# Editing a minibinder against a 2Fe-2S ferredoxin-type protein

The target was a 2Fe-2S ferredoxin-type domain-containing protein from Actinomycetota, and the sequence used may be one domain of it. The site lay almost entirely in loops: target residues T44 to G46, P62 to K71, R90 and H91, together with M73 on a strand.

Target sequence: MSSMVRVTFDPPGLSVDVAPGTTILEAAWAAGVNILATCAGRGTCGNCAVRLLEGEPGRIRPTPKAVLLPKGMYLACLVEVETPITVRARHLVRLPGSSPQ

Starting binder, 73 residues: PIEYDDDRLGLTIRLTQLSDDEWRATAVAKRSGETATVTFLRSRPTFTLRVDGIDHIFRAIFDEDMVMLLVLN

Modelled complex:
């Protein structure tokens, strides 16, 4: 059994345990945190950008075209987690029918 | 100012806003220390920095308080 990696999203303070190599975006979906990903995980838009609050980014997937983000920020769709981290999403999207009221 | 540090390009880049529309980009080559500086307009945010004989062409993408740099070449 592989060790699980805890990914925490702050806000809203939710965490999930995922297999190593899971992307931050996939972890968000598993935790019920709706991070906007209009580029379908291609790494060409900033909508899935997160700020690293605690821990280390894991492996960052290479892309054919480089997109540079300010220091401390990463694209959730490109970061495979390896050790526990806490991140802050720039934009949280509430999907229809996904919340009370 | 906004800072970028990219190992793939071997550069650090700093963006500084000079006015509502005018920005300055400064790149420093990590290995050689060579620097390049250019100004660009937010309204036309494509610019070139030549460092170590290589032209690096960027487009700045402004998204609220975040600025990404897309490498065009």
């Amino acid at each position: 059994m592989s060790s699980m990696v805890r990914v925490t999203f702050d806000p809203p303070g939710l965490s999930v345990d995922v297999a190593p190599g899971t992307t931050i975006l996939e972890a968000a979906w598993a935790a019920g945190v709706n991070i906007l990903a209009t580029c379908a995980g291609r790494g060409t838009c900033g909508n899935c950008a997160v700020r690293l609050l605690e821990g280390e980014p894991g492996r960052i997937r290479p892309t054919p075209k480089a997109v540079l983000l300010p220091k401390g920020m990463y694209l959730a769709c490109l970061v495979e987690v390896e050790t526990p981290i806490t991140v802050r999403a720039r934009h949280l999207v509430r999907l229809p029918g996904s919340s009370p009221q | 100012p906004i800072e970028y540090d990219d190992d793939r390009l071997g550069l650090t880049i700093r963006l500084t806003q000079l006015s509502d529309d005018e920005w300055r980009a400064t790149a420093v080559a990590k290995r050689s220390g060579e620097t390049a500086t250019v100004t660009f307009l937010r309204s036309r945010p494509t610019f070139t920095l030549r460092v170590d004989g290589i032209d690096h062409i960027f487009r700045a993408i402004f998204d609220e308080d975040m600025v990404m740099l897309l490498v065009l070449n």

The starting binder met the site mainly through its first and seventh strands, which made backbone hydrogen bonds to target K71, L68 and A66. Binder D63, E64 and D65 formed salt bridges with target R90.

All structures and outcomes here came from computational prediction, and real binding may differ. Each design was made from, and compared with, the best one so far, called the parent sequence.

## Design 1: M66I/L69I

Both edits were on the binder's seventh strand. M66 lay against target G46, A49, P70, M73 and R90, while binder L69 made a backbone hydrogen bond with target L68.

The design scored about level with the parent sequence, which was retained. Of those five neighbours, the shorter I66 kept only M73 and R90. I69 preserved the hydrogen bond and added side-chain contact with target L68, which binder L9 no longer touched. The broad reach of methionine seemed dispensable.

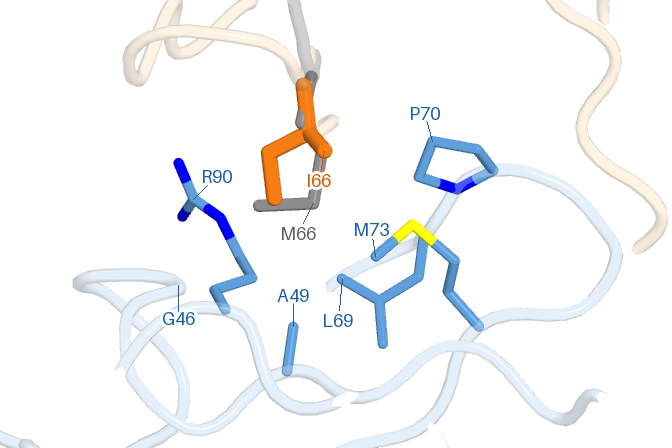
Binder M66I near target G46, A49, P70, M73 and R90, with the old side chain gray, the new one orange and target residues blue. Dashes in these pictures mark polar contacts in a single prediction; some don't hold up in repeat predictions, and the text doesn't count them.

## Design 2: D5E/D6E/L70I

On the first strand, binder D5 grazed target K71 and D6 rested on target L68. On the seventh, binder L70 only brushed target A66 and V67.

The modelled interface was essentially unchanged, and the edits were dropped. The longer E5 reached a salt bridge with target K71, E6 stayed on L68, and I70 settled against K65 and V67. The new contacts brought no net benefit, perhaps because an exposed salt bridge competes with water.

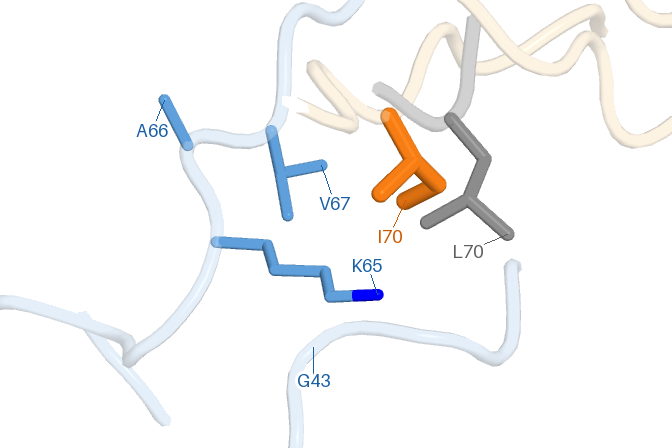
Binder L70I beside target K65, A66 and V67.

## Design 3: E3D/M66I/V71P

Binder E3 was hydrogen bonded, backbone to backbone, with target K71, and M66 spanned the patch around target P70 and M73. Binder V71 touched target A66 and shared a backbone hydrogen bond with it.

This design scored above the parent sequence and replaced it. D3 kept its hydrogen bond, and I66 again contacted target M73 and R90. P71, which has no amide hydrogen to donate, lost the bond to A66 and lay against target L68. Binder L70 gained contact with target V67, and binder N73 a backbone hydrogen bond to target K65. Proline may have stiffened the strand's end in a useful shape, though no edit was tested alone.

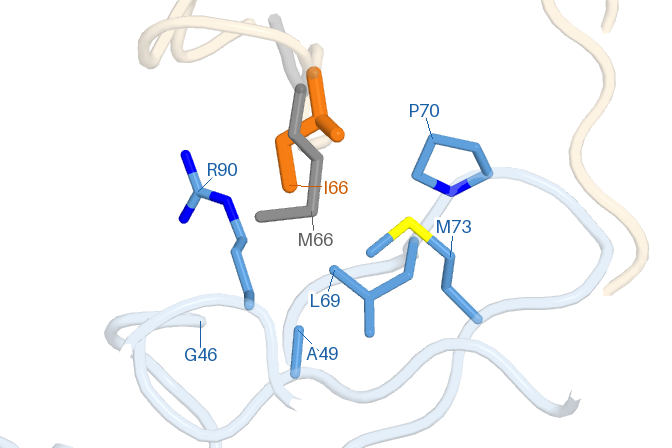
Binder M66I with target G46, A49, P70, M73 and R90.

## Design 4: R8Y/D63E

Binder R8, in a loop, hydrogen bonded to the backbone of target T63 and A66 and leaned on P64. Binder D63, on the sixth strand, held target R90 through a salt bridge and a backbone hydrogen bond.

The modelled interface improved, and both edits entered the parent sequence. Y8 lay along target P62, T63 and P64, while E63 kept only the salt bridge. Binder D65 drew against R90, and P71 added target K65 and A66, although binder N73 lost its hydrogen bond. Aromatic rings stack well on prolines, a plausible reason for the gain, but E63 may have contributed too.

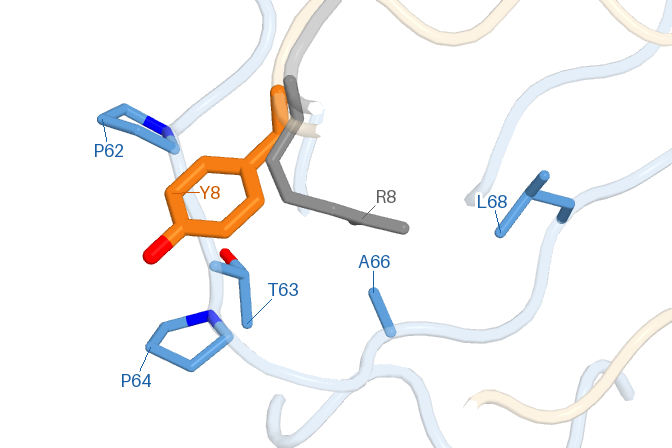
Binder R8Y beside target P62, T63, P64, A66 and L68.

## Design 5: D6E/L69V

Both binder positions met target L68, D6 by side-chain contact and L69 through a backbone hydrogen bond.

The pair scored below the parent sequence and was discarded. V69 kept the bond and also touched target L68, but E6 had no stable partner. Binder Y8 left target P62, T63 and P64 for L68. Since D6E had been tolerated in design 2, before Y8 was present, the displaced tyrosine was a possible cause.

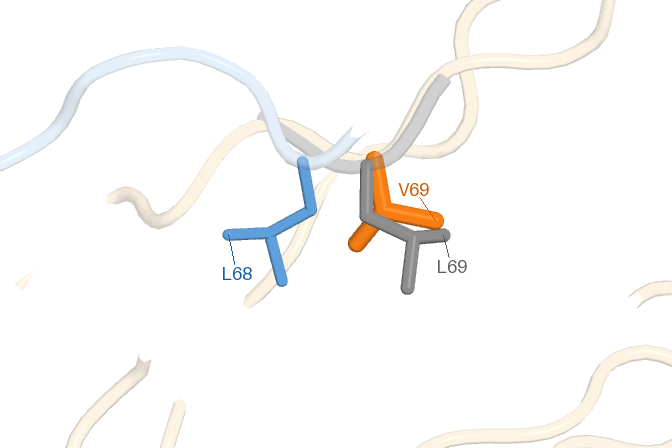
Binder L69V next to target L68.

## Design 6: L69I/L72W

Binder L69 was paired with the backbone of target L68, and binder L72, in the terminal loop, barely reached target K65.

The modelled interface deteriorated, so the parent sequence stood. I69 kept the pairing and added contact with target L68, but W72 found no lasting hold. Binder Y8 lost target P62 and T63, and binder L9 lost target L68. L69I had been part of a neutral design earlier, which cast some suspicion on the bulky tryptophan.

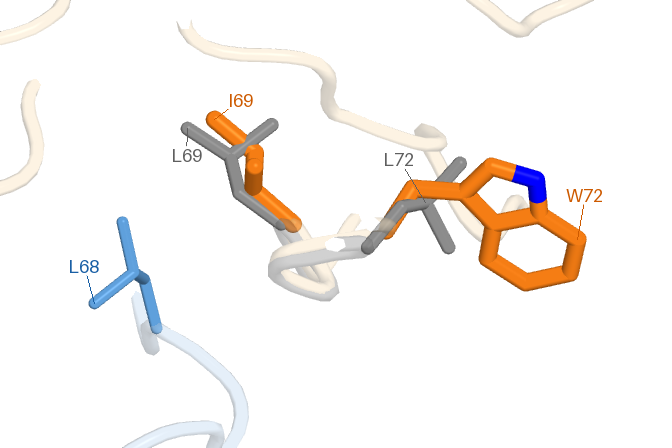
Binder L69I/L72W, with target L68.

## Design 7: D6N/P71L/L72I

Binder D6 rested on target L68, binder P71 sat against target K65, A66 and L68, and binder L72 was at the fringe of K65.

The result fell below the parent sequence and was not kept. N6 still touched target L68, but neither L71 nor I72 held the target steadily, and binder Y8 lost target T63. Leucine is more hydrophobic than proline, so the loss at position 71 suggested that shape mattered more there than greasiness.

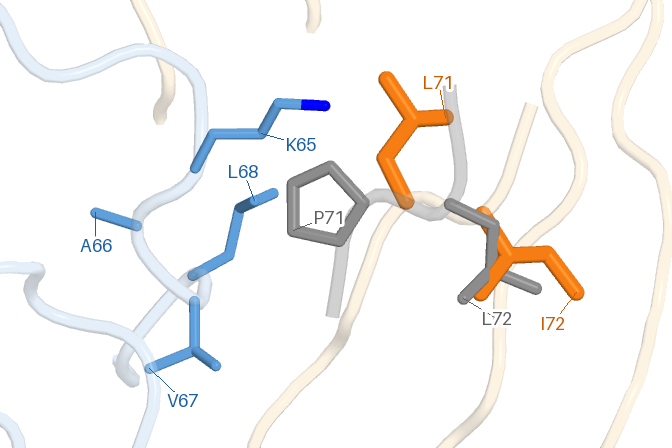
Binder P71L/L72I near target K65, A66, V67 and L68.

## Design 8: Y8D/E63F/D65N

Binder Y8 covered target P62 to P64. Binder E63 and D65 both formed salt bridges with target R90, and D65 also lay against it.

This design scored far below the parent sequence and was set aside. D8 made no stable contact, and N65 only skimmed R90. F63 leaned on target R90 and H91, while binder E64 picked up a salt bridge with R90. That one bridge apparently could not make up for removing an aromatic ring from the proline patch and two charges from beside the arginine.

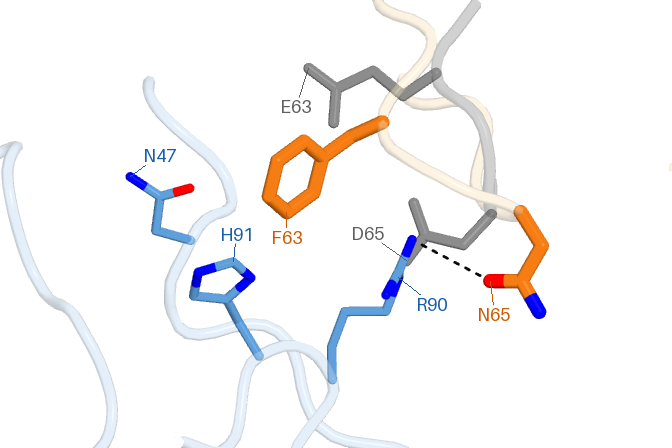
Binder E63F/D65N near target N47, R90 and H91.

## Design 9: D65E/N73E

Binder D65 sat against target R90 in a salt bridge, and the terminal N73 made only glancing contact with target K65.

The modelled interface deteriorated sharply, and neither edit was kept. E65 retained the charge but hardly touched R90, and E73 remained marginal at K65. Aspartate's shorter reach may have been what positioned the charge, although a cost from E73 could not be excluded.

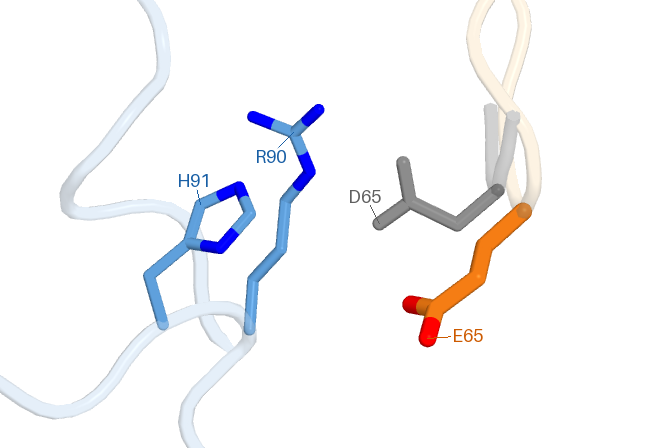
Binder D65E beside target R90 and H91.

## Design 10: D5G/D65I

Binder D5 lightly touched target K71 from the first strand, while binder D65 was paired with target R90.

The design landed far below the parent sequence and was dropped. The prediction gave no reliable placement of the binder, so new contacts could not be read. Isoleucine cannot form a salt bridge and glycine tends to loosen a strand, and either could have been responsible.

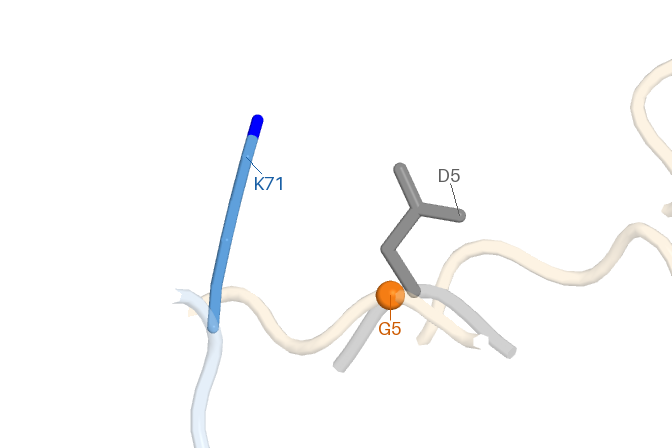
Binder D5G near target K71, with the variant laid onto the parent sequence's pose.

## Design 11: Y4D/N73E

Binder Y4 lay across target L68, L69 and P70, whereas binder N73 scarcely met target K65.

Here the modelled interface deteriorated greatly, leaving the parent sequence in place. The binder's position was too uncertain to assign contacts. A small charged residue facing two leucines and a proline was a likely penalty, but N73E had also appeared in the steep fall of design 9.

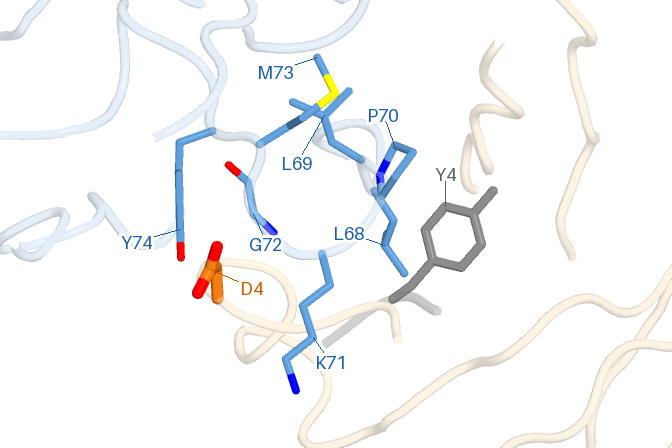
Binder Y4D near target L68, L69, P70 and K71, with the variant superimposed on the parent sequence's pose.

## Design 12: I66M/V67I/P71V

In the parent sequence, binder I66 contacted target P70, M73 and R90, and binder V67 just reached P70. Binder P71 was tucked against target K65, A66 and L68.

The design scored below the parent sequence and was discarded. M66 had the same partners as isoleucine and I67 stayed peripheral, but V71 kept only target K65. With the clearest change at position 71, this added to the indirect evidence for proline there.

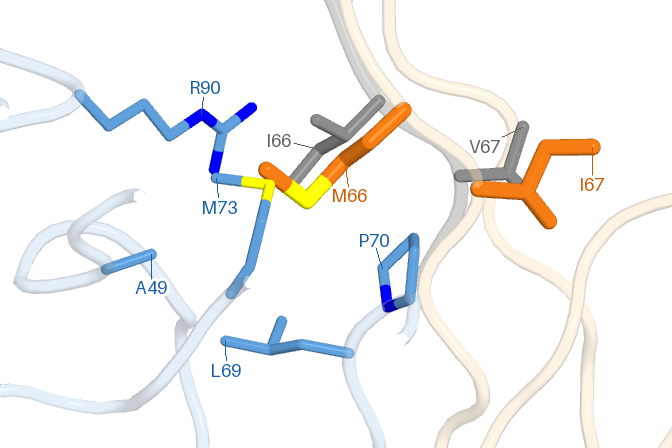
Binder I66M/V67I near target P70, M73 and R90.

## Design 13: Y8D/L69H

Binder Y8 lay along target P62, T63 and P64, and binder L69 hydrogen bonded to the backbone of target L68.

A large deterioration of the modelled interface followed, with no trustworthy binding pose, and the edits were dropped. Y8D again removed the ring from the proline patch. Histidine could in principle keep a backbone bond, but its polar ring may have suited the neighbouring target leucine poorly.

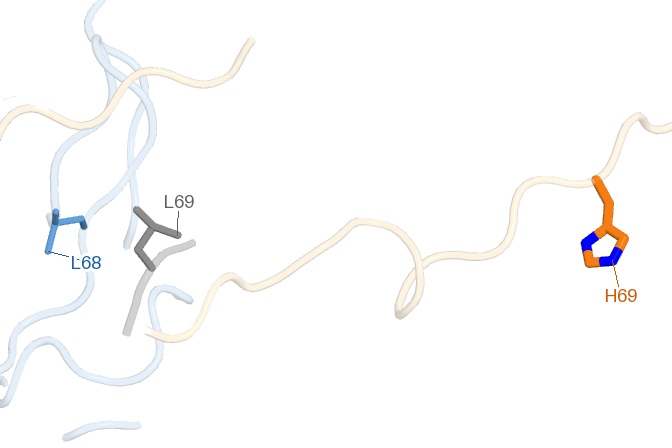
Binder L69H beside target L68, with the variant overlaid on the parent sequence's pose.

## Design 14: I13V/D65R

Binder I13, on the second strand, faintly contacted target L68. Binder D65 was salt bridged to target R90.

This pair scored below the parent sequence and was not carried forward. Neither V13 nor R65 kept a steady contact, and binder Y8 lost target T63. Charge reversal beside R90 was the likely cost. The fall was nevertheless smaller than in design 9, which kept the negative charge, and the contacts did not explain that difference.

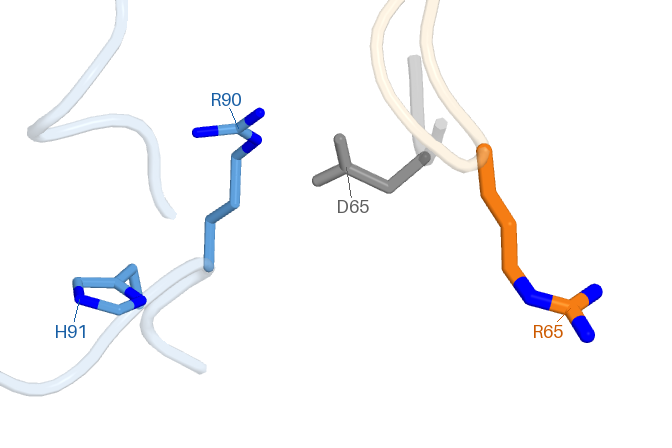
Binder D65R near target R90 and H91.

## Design 15: Y4F/L69I

The ring of binder Y4 rested on target L68, L69 and P70, and binder L69 shared a backbone hydrogen bond with target L68.

The modelled interface improved, and this became the parent sequence. F4 and I69 made the same contacts as their predecessors, while binder F58 lost target L68 and binder L70 lost target V67, so the contacts did not account for the gain. Removing a hydroxyl may have suited the nonpolar patch, and isoleucine favors strands, but the two effects were not separated.

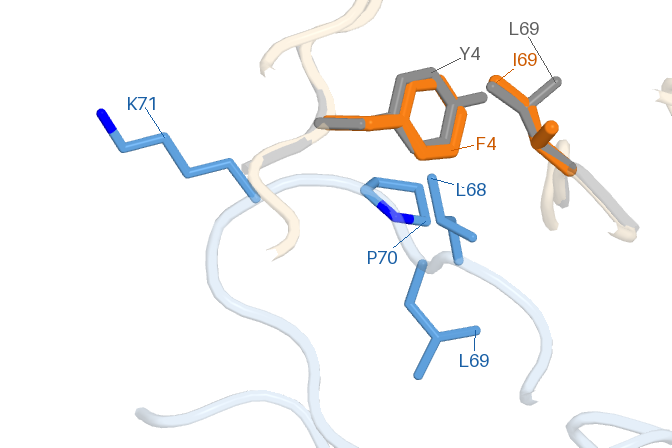
Binder Y4F/L69I with target L68, L69, P70 and K71.

## Design 16: D3G/E63F/P71E

Binder D3 was paired with the backbone of target K71, and binder E63 was salt bridged to target R90. Binder P71 lay against target K65, A66 and L68.

The design scored far below the parent sequence, which was retained. G3 kept its backbone bond, F63 moved to target C45 and G46, and binder E64 took up a salt bridge with R90. E71 touched target K65 and A66 and hydrogen bonded to the A66 backbone, but left L68. Binder Y8 lost all of target P62 to P64. The new contacts probably did not offset that loss and the added flexibility of the strands.

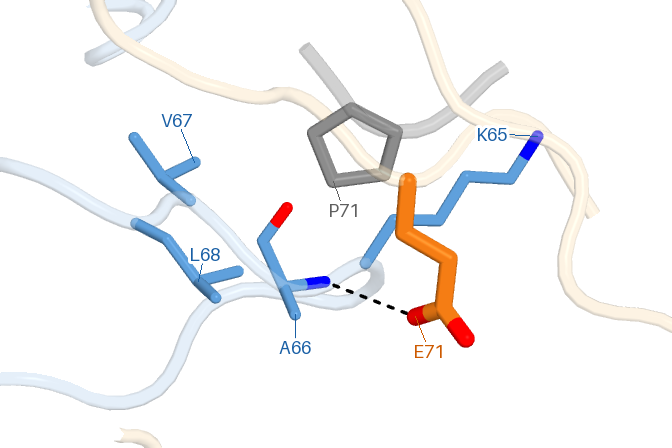
Binder P71E beside target K65, A66, V67 and L68.

## What this target wants from a binder

Design 15 was the best overall, carrying E3D/Y4F/R8Y/D63E/M66I/L69I/V71P. It scored far above the starting binder, and its predicted interface was confident.

Final binder: PIDFDDDYLGLTIRLTQLSDDEWRATAVAKRSGETATVTFLRSRPTFTLRVDGIDHIFRAIFEEDIVMILPLN

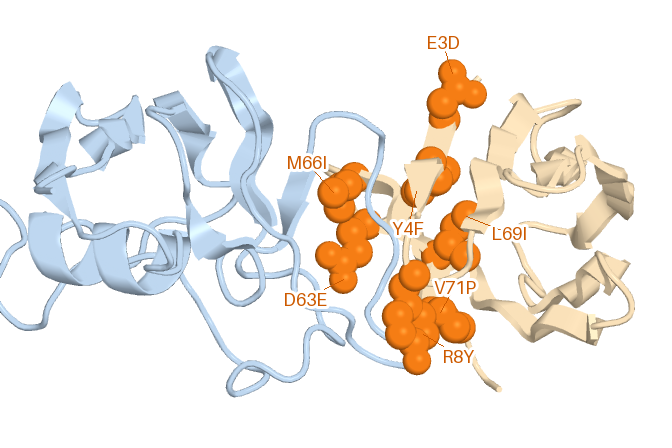
The whole final complex, with the target pale blue, the binder pale orange and side chains that differ from the start as orange spheres.

Every design combined edits, so preferences at single positions remained inferences. The predictions favored backbone pairing from binder positions 3 and 69 to target K71 and L68, surrounded by nonpolar contact. That meant phenylalanine at binder position 4 over target L68 to P70, isoleucine at 69, and isoleucine or methionine at 66 against target P70 and M73. Binder D6 and L9 also rested on target L68.

Around this core, the predictions favored tyrosine at binder position 8 along target P62 to P64, and proline at 71 against target K65, A66 and L68. Target R90 was best met by acidic side chains, glutamate at binder position 63 and aspartate at 65. Every design that replaced Y8, E63, D65 or P71 scored lower.

The predictions argued against aspartate at either aromatic position, glycine in the first strand, and edits that pulled Y8 off its proline patch. Extra contacts alone did not signal stronger predicted binding.